Editing a minibinder against NusG

The target is the antitermination factor NusG from Flavobacteriales, possibly a single domain of it, and the binder is a helical miniprotein of 88 residues. Every structure and outcome here is a computed prediction, with no experiment to confirm it.

Target sequence: MPWYVIYTKPKSEIKTAQRLEKIGVEVFCPVKNEIRQWSDRKKKFTVPLFTSYLFVRLEEKDRAIVFEVPGVNNYLFWLGQPAIVRDNEIDIIKKWVNDDAVEDIQLMHLKAGDRLIIKKGAFKDREAVVQKIGKRRCKLVLPTMGILLEAKLNEVCASENYRL

Starting design: QDFFEEFEELEEKLEEADEDEYEDLFYELAEFGEEFQKYVEEEEEEVDEEDEEAKEELEENEELLALAKLTHFTLQVALGMNIKFLHQ

Predicted starting complex, target first:
């Protein structure tokens, strides 16, 4: 039973995941906590890790059932077919999103698998995962865009405020 | 042959890309992903479970493949490409 990728309406990823679960579909919609300043306290908000898509596990013959759910737009594709995500790839993504939240990590001593927030440039305020670390630069994975970047270490900060 | 280096080159292109270049990079990433997924699938079938170095290399390749797929999905959403594949 393969995993497929559902393109959803923006800002309804979590609701759509819940609706799919209610009709018996196995869903993976990873989320993260955002901490926002409220007067004299911090408040946690749960937001989707991937904007506008989530994963469903279905038999090929049952792919149409998702369209009964509000918020579902379509399947995403890869290699000219509905995208299929392998079980081990889902496990890898789960591992990435469930990595330990975060002590205050020194920004100049990042390690592979660390999460950070990009402070500058076109990807400002996006969460990234460290893939490789140099002395002054690092390579990052952007889960929401699936992109690796090279960034200066002083242009990023640890993402403790937004981890799941 | 060096999928990590090839993906690194794609990442550099994406980092520097203007909005009008994302569609071309989307198709480049699709070609990379097709070739790399076939390679990983063959490696997975041939790996010796007692060869710890080969298992570790497979894990690294599987992580890169997962990342390439996420990159492709994110670009697909950003480009607004909706393709319906419900029909058999």
């Amino acid at each position: 039973m393969p995993w497929y990728v559902i393109y959803t309406k923006p800002k309804s990823e979590i609701k759509t995941a819940q609706r799919l679960e209610k009709i018996g579909v196995e869903v993976f919609c990873p989320v993260k906590n955002e901490i926002r300043q409220w007067s004299d306290r911090k408040k946690k908000f749960t937001v989707p890790l991937f904007t506008s898509y989530l994963f469903v596990r279905l038999e090929e013959k049952d792919r149409a059932i998702v369209f009964e759910v509000p918020g579902v737009n379509n399947y995403l594709f890869w290699l000219g077919q509905p995208a299929i995500v392998r079980d081990n790839e889902i496990d890898i993504i789960k591992k990435w999103v469930n990595d330990d939240a975060v002590e205050d990590i020194q920004l100049m001593h990042l390690k592979a698998g660390d999460r950070l927030i990009i402070k500058k440039g076109a990807f400002k305020d996006r969460e990234a995962v460290v893939q490789k670390i140099g002395k002054r630069r690092c390579k990052l994975v952007l889960p929401t865009m699936g992109i690796l970047l090279e960034a200066k270490l002083n242009e990023v900060c640890a993402s403790e405020n937004y981890r799941l | 042959q060096d999928f990590f280096e090839e993906f690194e080159e794609l990442e550099e292109k994406l980092e520097e890309a203007d909005e009008d270049e994302y569609e071309d990079l989307f198709y480049e990433l699709a070609e990379f992903g097709e070739e790399f997924q076939k390679y990983v699938e063959e490696e997975e079938e041939e790996v010796d479970e007692e060869d710890e170095e080969a298992k570790e290399e497979l894990e690294e390749n599987e992580e890169l493949l997962a990342l390439a797929k996420l990159t492709h999905f994110t670009l697909q959403v950003a480009l607004g490409m909706n393709i319906k594949f419900l029909h058999q």

The binder sits mainly on its third helix. E63, A66 and L70 lie against target W96, K69 forms a salt bridge with target E89, and F73 nestles among target V5, Y53, F55, L76, A83 and V85. Further along, Q76 hydrogen-bonds to the backbone of target F77. From the second helix, E34 rests on target L79 and E44 pairs with target R86. Each mutant is made from the best design so far, called the baseline, and compared with it.

Per the prediction, E41D appears to be neutral for binding. On the second helix, E41 only grazes target R86, whereas the shorter aspartate forms a salt bridge with it. The binder also shifts, bringing its K69 near that same arginine, and the like charges may cancel the gain. The edit is dropped.

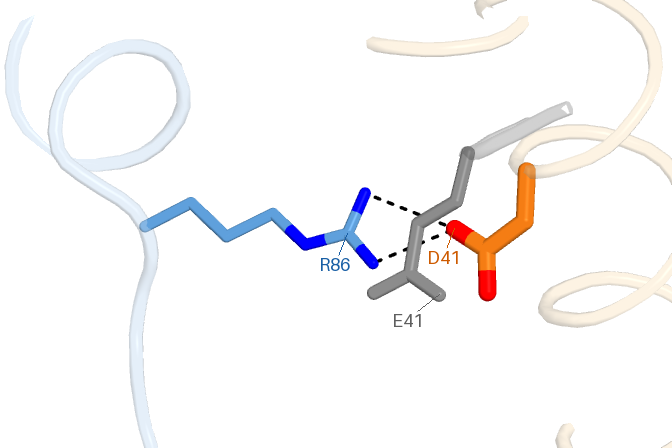
E41D beside target R86, with the old side chain in gray, the new one in orange and the target in blue. Throughout, dashed lines are the polar contacts of just the one model drawn; the text goes by what most predictions agree on, which may be fewer bonds.

Of the baseline and the A66L mutant, the better predicted binder is the mutant. Alanine at this third-helix position touches target E89 and W96, and leucine extends the contact to target I92 and I93. The larger side chain probably fills hydrophobic space that a methyl group leaves open. As the pose adjusts, binder Q37 gains a hydrogen bond to target W78 and binder E62 loses one to target N88. This mutant becomes the baseline.

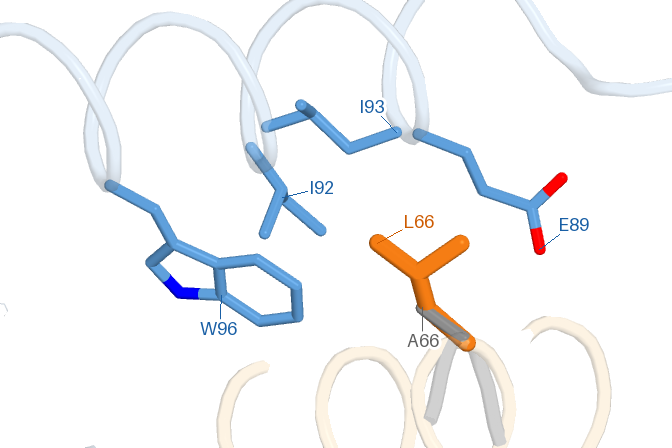
A66L among target E89, I92, I93 and W96, with the old binder laid onto the new pose.

If L66M is made, binding is expected to be poorer. Methionine keeps target E89 and I93 but loses I92 and W96. Hydrophobicity alone seems insufficient here, and branched leucine may cover the patch better than a flexible, unbranched chain. L66 stays.

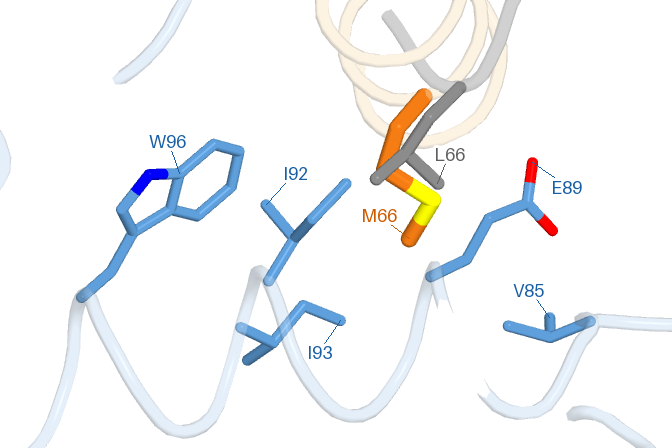
L66M with target V85, E89, I92, I93 and W96.

As modelled, E11M with V77P appears to compromise binding. On the first helix, M11 finds target M145 where glutamate had no stable partner. On the third, P77 retains target Y7 and exchanges target S52 for L76. Proline lacks the backbone hydrogen used in helical bonding, which makes it a suspect, though this pair cannot separate the edits. Neither is kept.

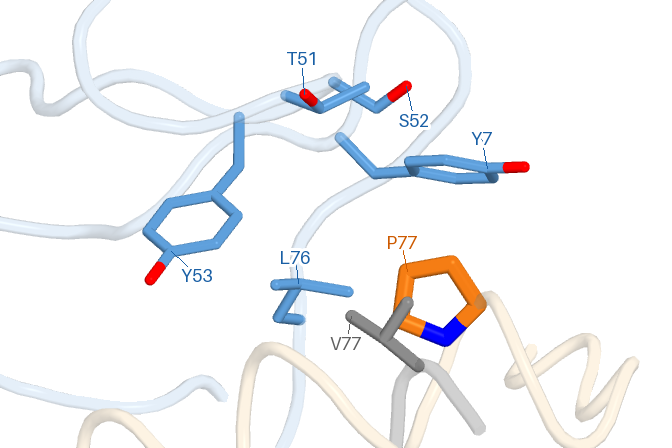
V77P near target Y7, S52 and L76.

Between the baseline and the mutant carrying L67G and Q76S, the baseline is predicted to bind better. Q76 lies against target L76 and F77 and bonds to the latter's backbone, while the short serine only brushes target L76. Binder position 67 has no persistent contact either way, but glycine could loosen the third helix. Either edit may be responsible, and both are dropped.

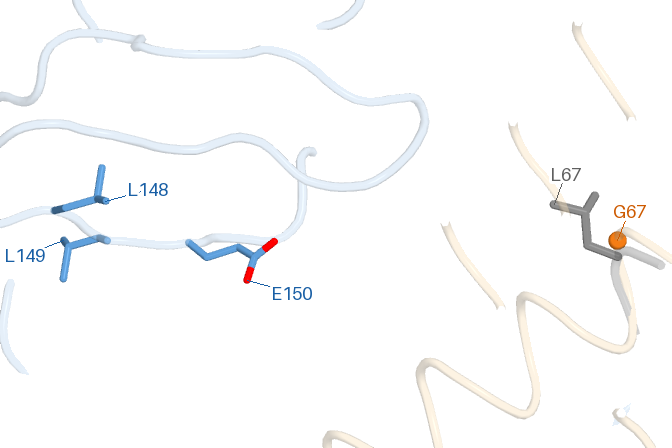
L67G with target L148, L149 and E150.

If Q37E and H72F are made, predicted binding is comparable. Both positions face target W78. Glutamate preserves the glutamine's hydrogen bond and adds some packing, while phenylalanine leans on the tryptophan as histidine does. The replacements seem to do much the same jobs, and the baseline stands.

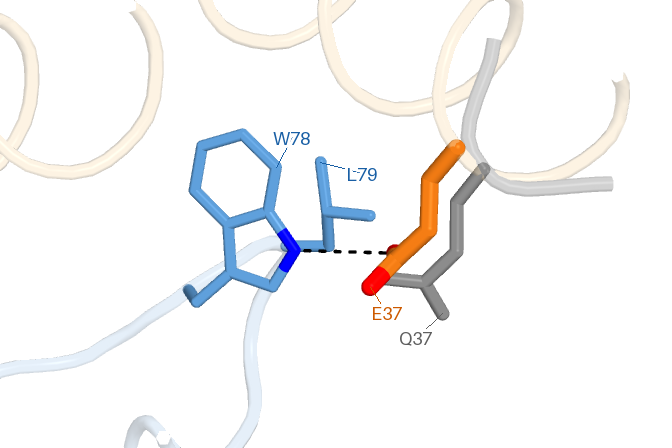
Q37E beside target W78 and L79.

Per the calculation, the combination of Q37S, E63W and F73V appears to compromise binding severely. S37 loses the hydrogen bond to target W78, and W63, despite its size, hardly reaches target W96. V73 keeps target Y53 and L76 but gives up V5, A83 and V85, probably leaving that hydrophobic pocket underfilled. Binder L66 also slips off target I93 and W96. The loss cannot be assigned to one edit, and all are discarded.

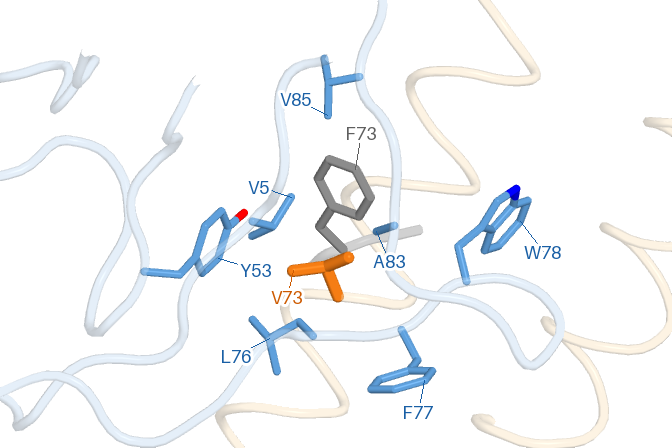
F73V among target V5, Y53, L76, A83 and V85.

Of the baseline and the mutant with E12L, K69N and Q76W, the better predicted binder is the baseline, by a wide margin. The mutant cannot be placed reliably, so its contacts are unknown. In the baseline, E12 has no regular partner, K69 pairs with target E89, and Q76 bonds to the backbone of target F77. Removing the lysine's charge or putting a bulky ring in place of the glutamine could plausibly disrupt docking. None of the edits is retained.

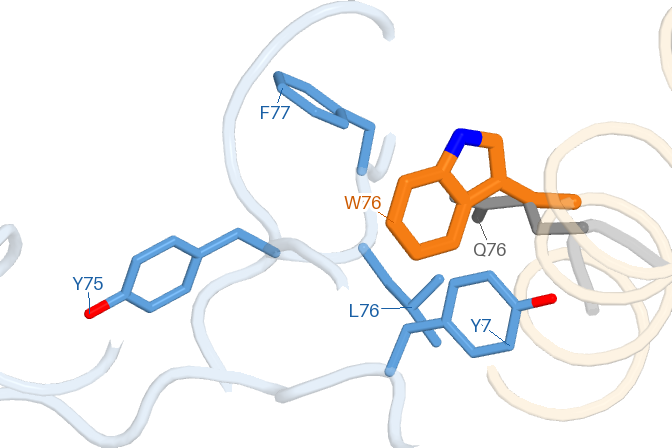
Q76W near target Y7, Y75, L76 and F77, with the mutant laid onto the earlier design's pose.

If V77P is made alone, binding is expected to be poorer. Proline again touches target Y7 and L76, where valine touches target Y7 and S52. This edit is therefore enough to cause a setback without E11M, perhaps by distorting the end of the third helix next to binder Q76. V77 stays.

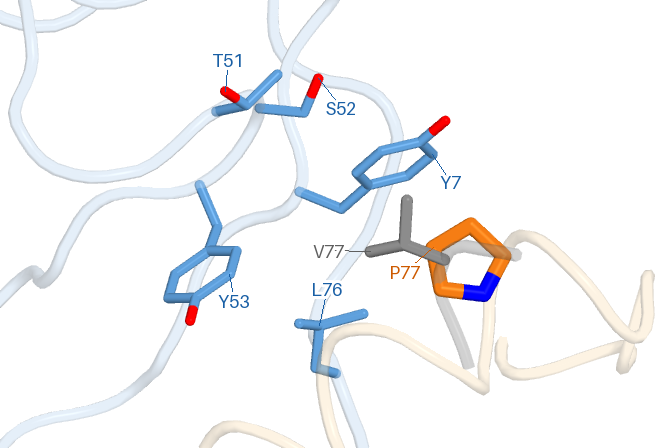
V77P with target Y7, T51, S52, Y53 and L76.

In the prediction, F4Y appears to be neutral. F4, on the first helix, only skims target R137 and E150, and tyrosine makes no lasting contact. The added hydroxyl seems to find no partner, and the edit is set aside.

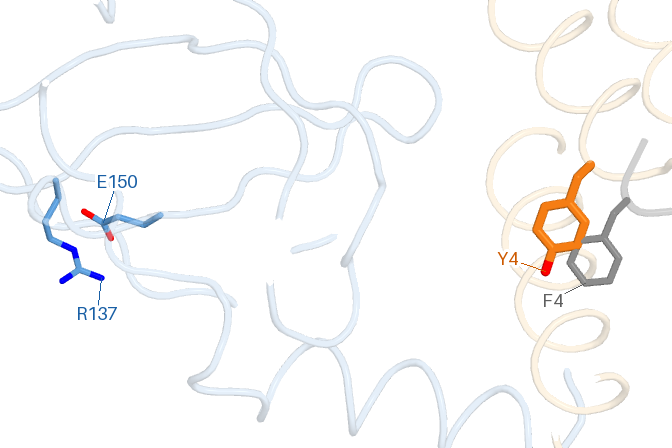
F4Y near target R137 and E150.

Of the baseline and the A68V mutant, neither is predicted to be the better binder. Both side chains sit on the third helix at the fringe of target W78. A shift brings binder F7 onto target R126 and binder E15 onto target P143, without evident benefit. A68 remains.

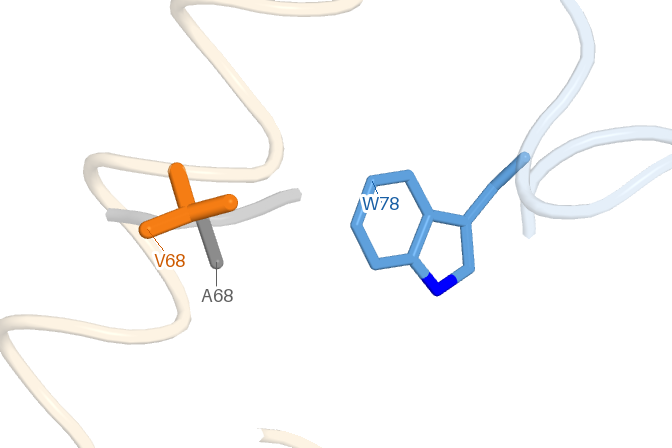
A68V beside target W78.

If G80M is made, computed binding is comparable. In the loop after the third helix, methionine settles against target Y7 and L76, where glycine scarcely meets the tyrosine. Binder I83 meanwhile loses target F77, so the edit may simply trade one patch of packing for another. The baseline is unchanged.

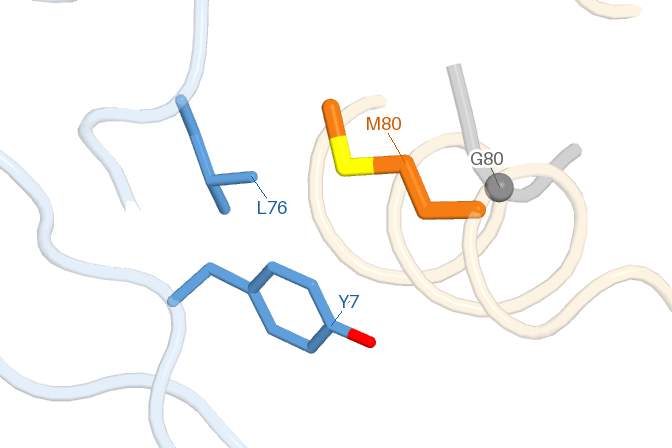
G80M with target Y7 and L76.

Per the modelling, the set L67I, H72V and F73M appears to compromise binding. I67 gains target W96, R126 and M145, and V72 still touches target W78. M73 holds target V5 and L76 but loses Y53, A83 and V85. The missing aromatic ring is a plausible cause, although the shifted pose also puts binder E15 near the like charge of target E127. The set is dropped.

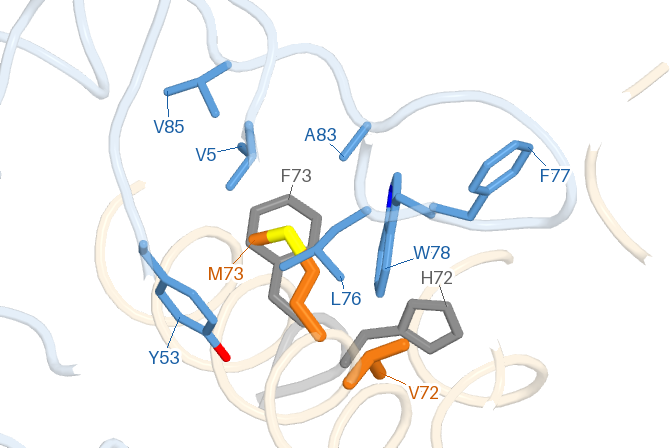
F73M and H72V with target V5, Y53, L76, W78, A83 and V85.

Between the baseline and the mutant with E63D and F73L, the better predicted binder is the baseline. D63 leaves target W96 for a salt bridge with target K139, close to the negative charge of target E150. L73 reaches target V5, L76 and A83 but misses Y53 and V85. This again suggests that the pocket prefers phenylalanine, though E63D may share the cost. Neither edit is kept.

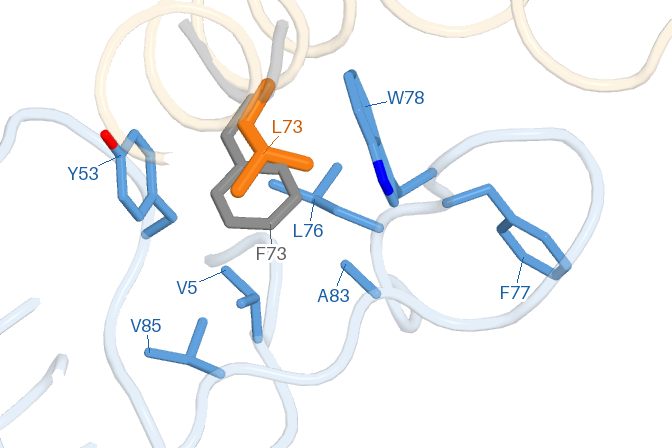
F73L among target V5, Y53, L76, A83 and V85.

If E8Y and E60D are made, binding is predicted to be better. On the first helix, E8 only grazes target R137. Y8 hydrogen-bonds to the backbone of target A122, F123 and K124 and lies against target F123, K124 and R126. On the third helix, D60 picks up target G121 where glutamate had no stable contact. The tyrosine's ring and hydroxyl may usefully widen the interface, but the gain belongs to the pair. Both edits enter the baseline.

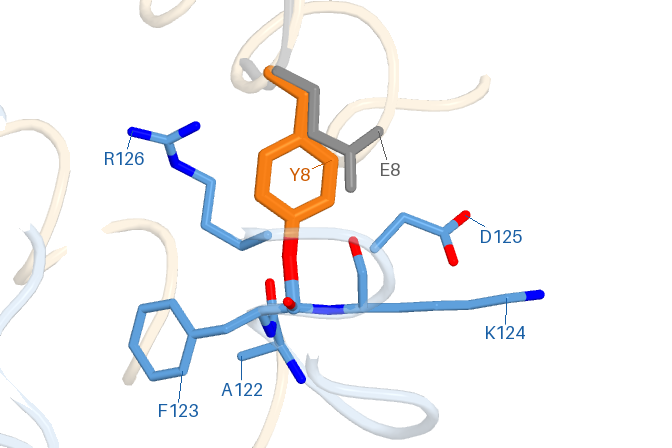
E8Y with target A122, F123, K124 and R126, with the old binder laid onto the new pose.

As computed, E34Y appears to be neutral. Glutamate and tyrosine both rest on target L79 from the second helix, and the ring finds no additional partner. E34 stays.

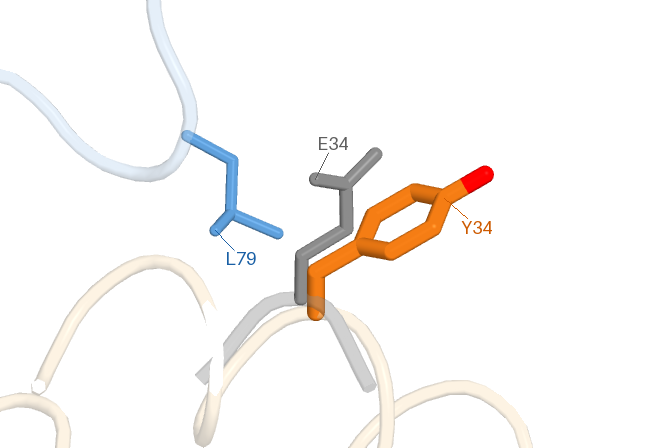
E34Y beside target L79.

Of the baseline and the mutant carrying L67I, T74D and H87Q, the better predicted binder is the mutant. Binder position 67 moves from target F123 and M145 to W96. D74 hydrogen-bonds to target Y53, which threonine only brushes, and a carboxylate is a natural partner for a tyrosine hydroxyl. On the fourth helix, Q87 gives up a faint contact with target N74. Binder K69 also gains a bond to the backbone of target I84. L67I has now appeared in both a losing and a winning set, so its own effect is unresolved. All three edits are carried forward.

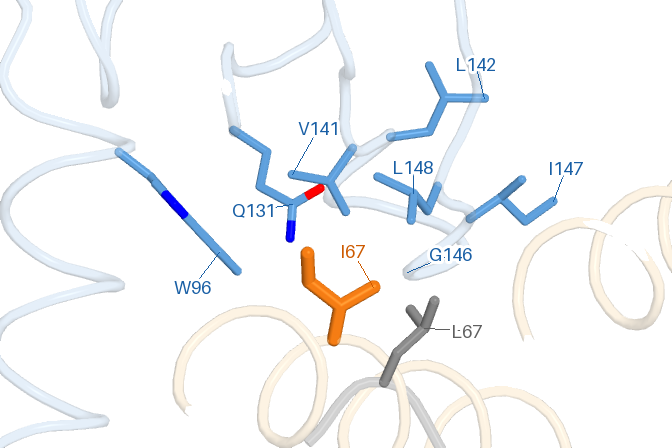
L67I with target W96, Q131, V141, L142 and L148.

If E34Y, M81G and L86M are made, binding is expected to be comparable. Y34 again rests on target L79, G81 in the loop just reaches target Y7, and M86 on the fourth helix gains target F77. Binder E5 also forms a salt bridge with target K132. The contacts do not explain why these additions bring no benefit, and the edits are not kept.

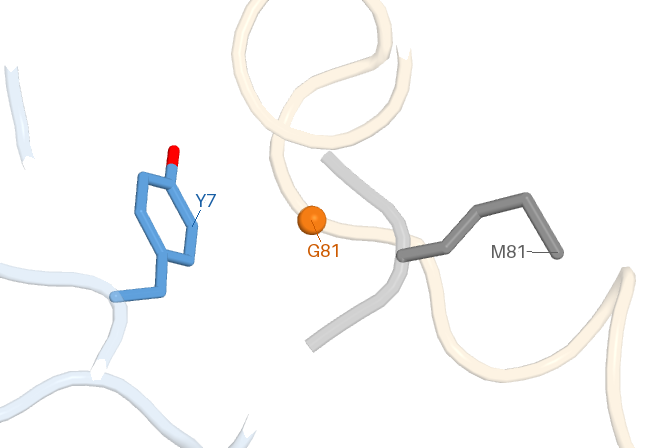
M81G near target Y7.

The best design overall carries E8Y, E60D, A66L, L67I, T74D and H87Q. It is predicted to bind far better than the starting design, and its interface is modelled with confidence.

Final design: QDFFEEFYELEEKLEEADEDEYEDLFYELAEFGEEFQKYVEEEEEEVDEEDEEAKEELEDNEELLLIAKLTHFDLQVALGMNIKFLQQ

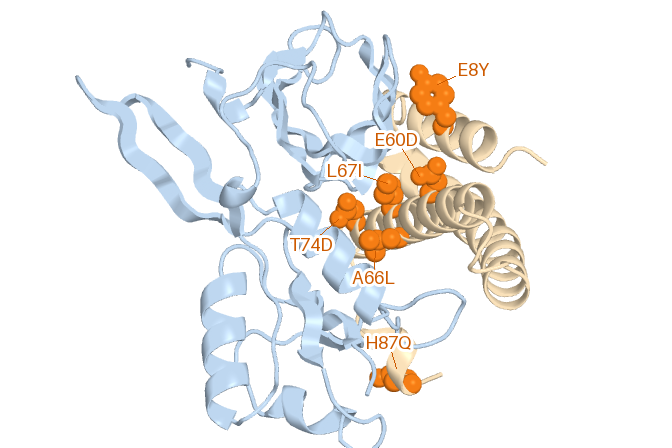
The final complex, with the target in pale blue, the binder in pale orange and the side chains that differ from the start as orange spheres.

The predictions favor a binder that lays its third helix across the target's hydrophobic surface. At position 66, leucine does better than alanine or methionine against target I92, I93 and W96, and binder E63, I67 and L70 join it around the tryptophan. At position 73, phenylalanine appears to suit the pocket of target V5, Y53, L76, A83 and V85. Every mutant replacing it fares worse, though each also carries other edits.

Around this core, the favored design has well-matched polar groups: lysine at 69 for target E89, aspartate at 74 for target Y53, glutamine at 76 for the backbone of target F77, a hydrogen-bond partner at 37 for target W78, and glutamate at 44 for target R86. Tyrosine at 8 may help, but its placement is less certain, since it ends up against target E150 instead of the stretch around target F123.

The predictions argue against proline at 77 and, less directly, against smaller side chains at 73 or giving up the polar contacts of binder K69 and Q76. Extra bulk at the margins, at binder positions 4, 34, 68 and 80, brings no clear predicted gain.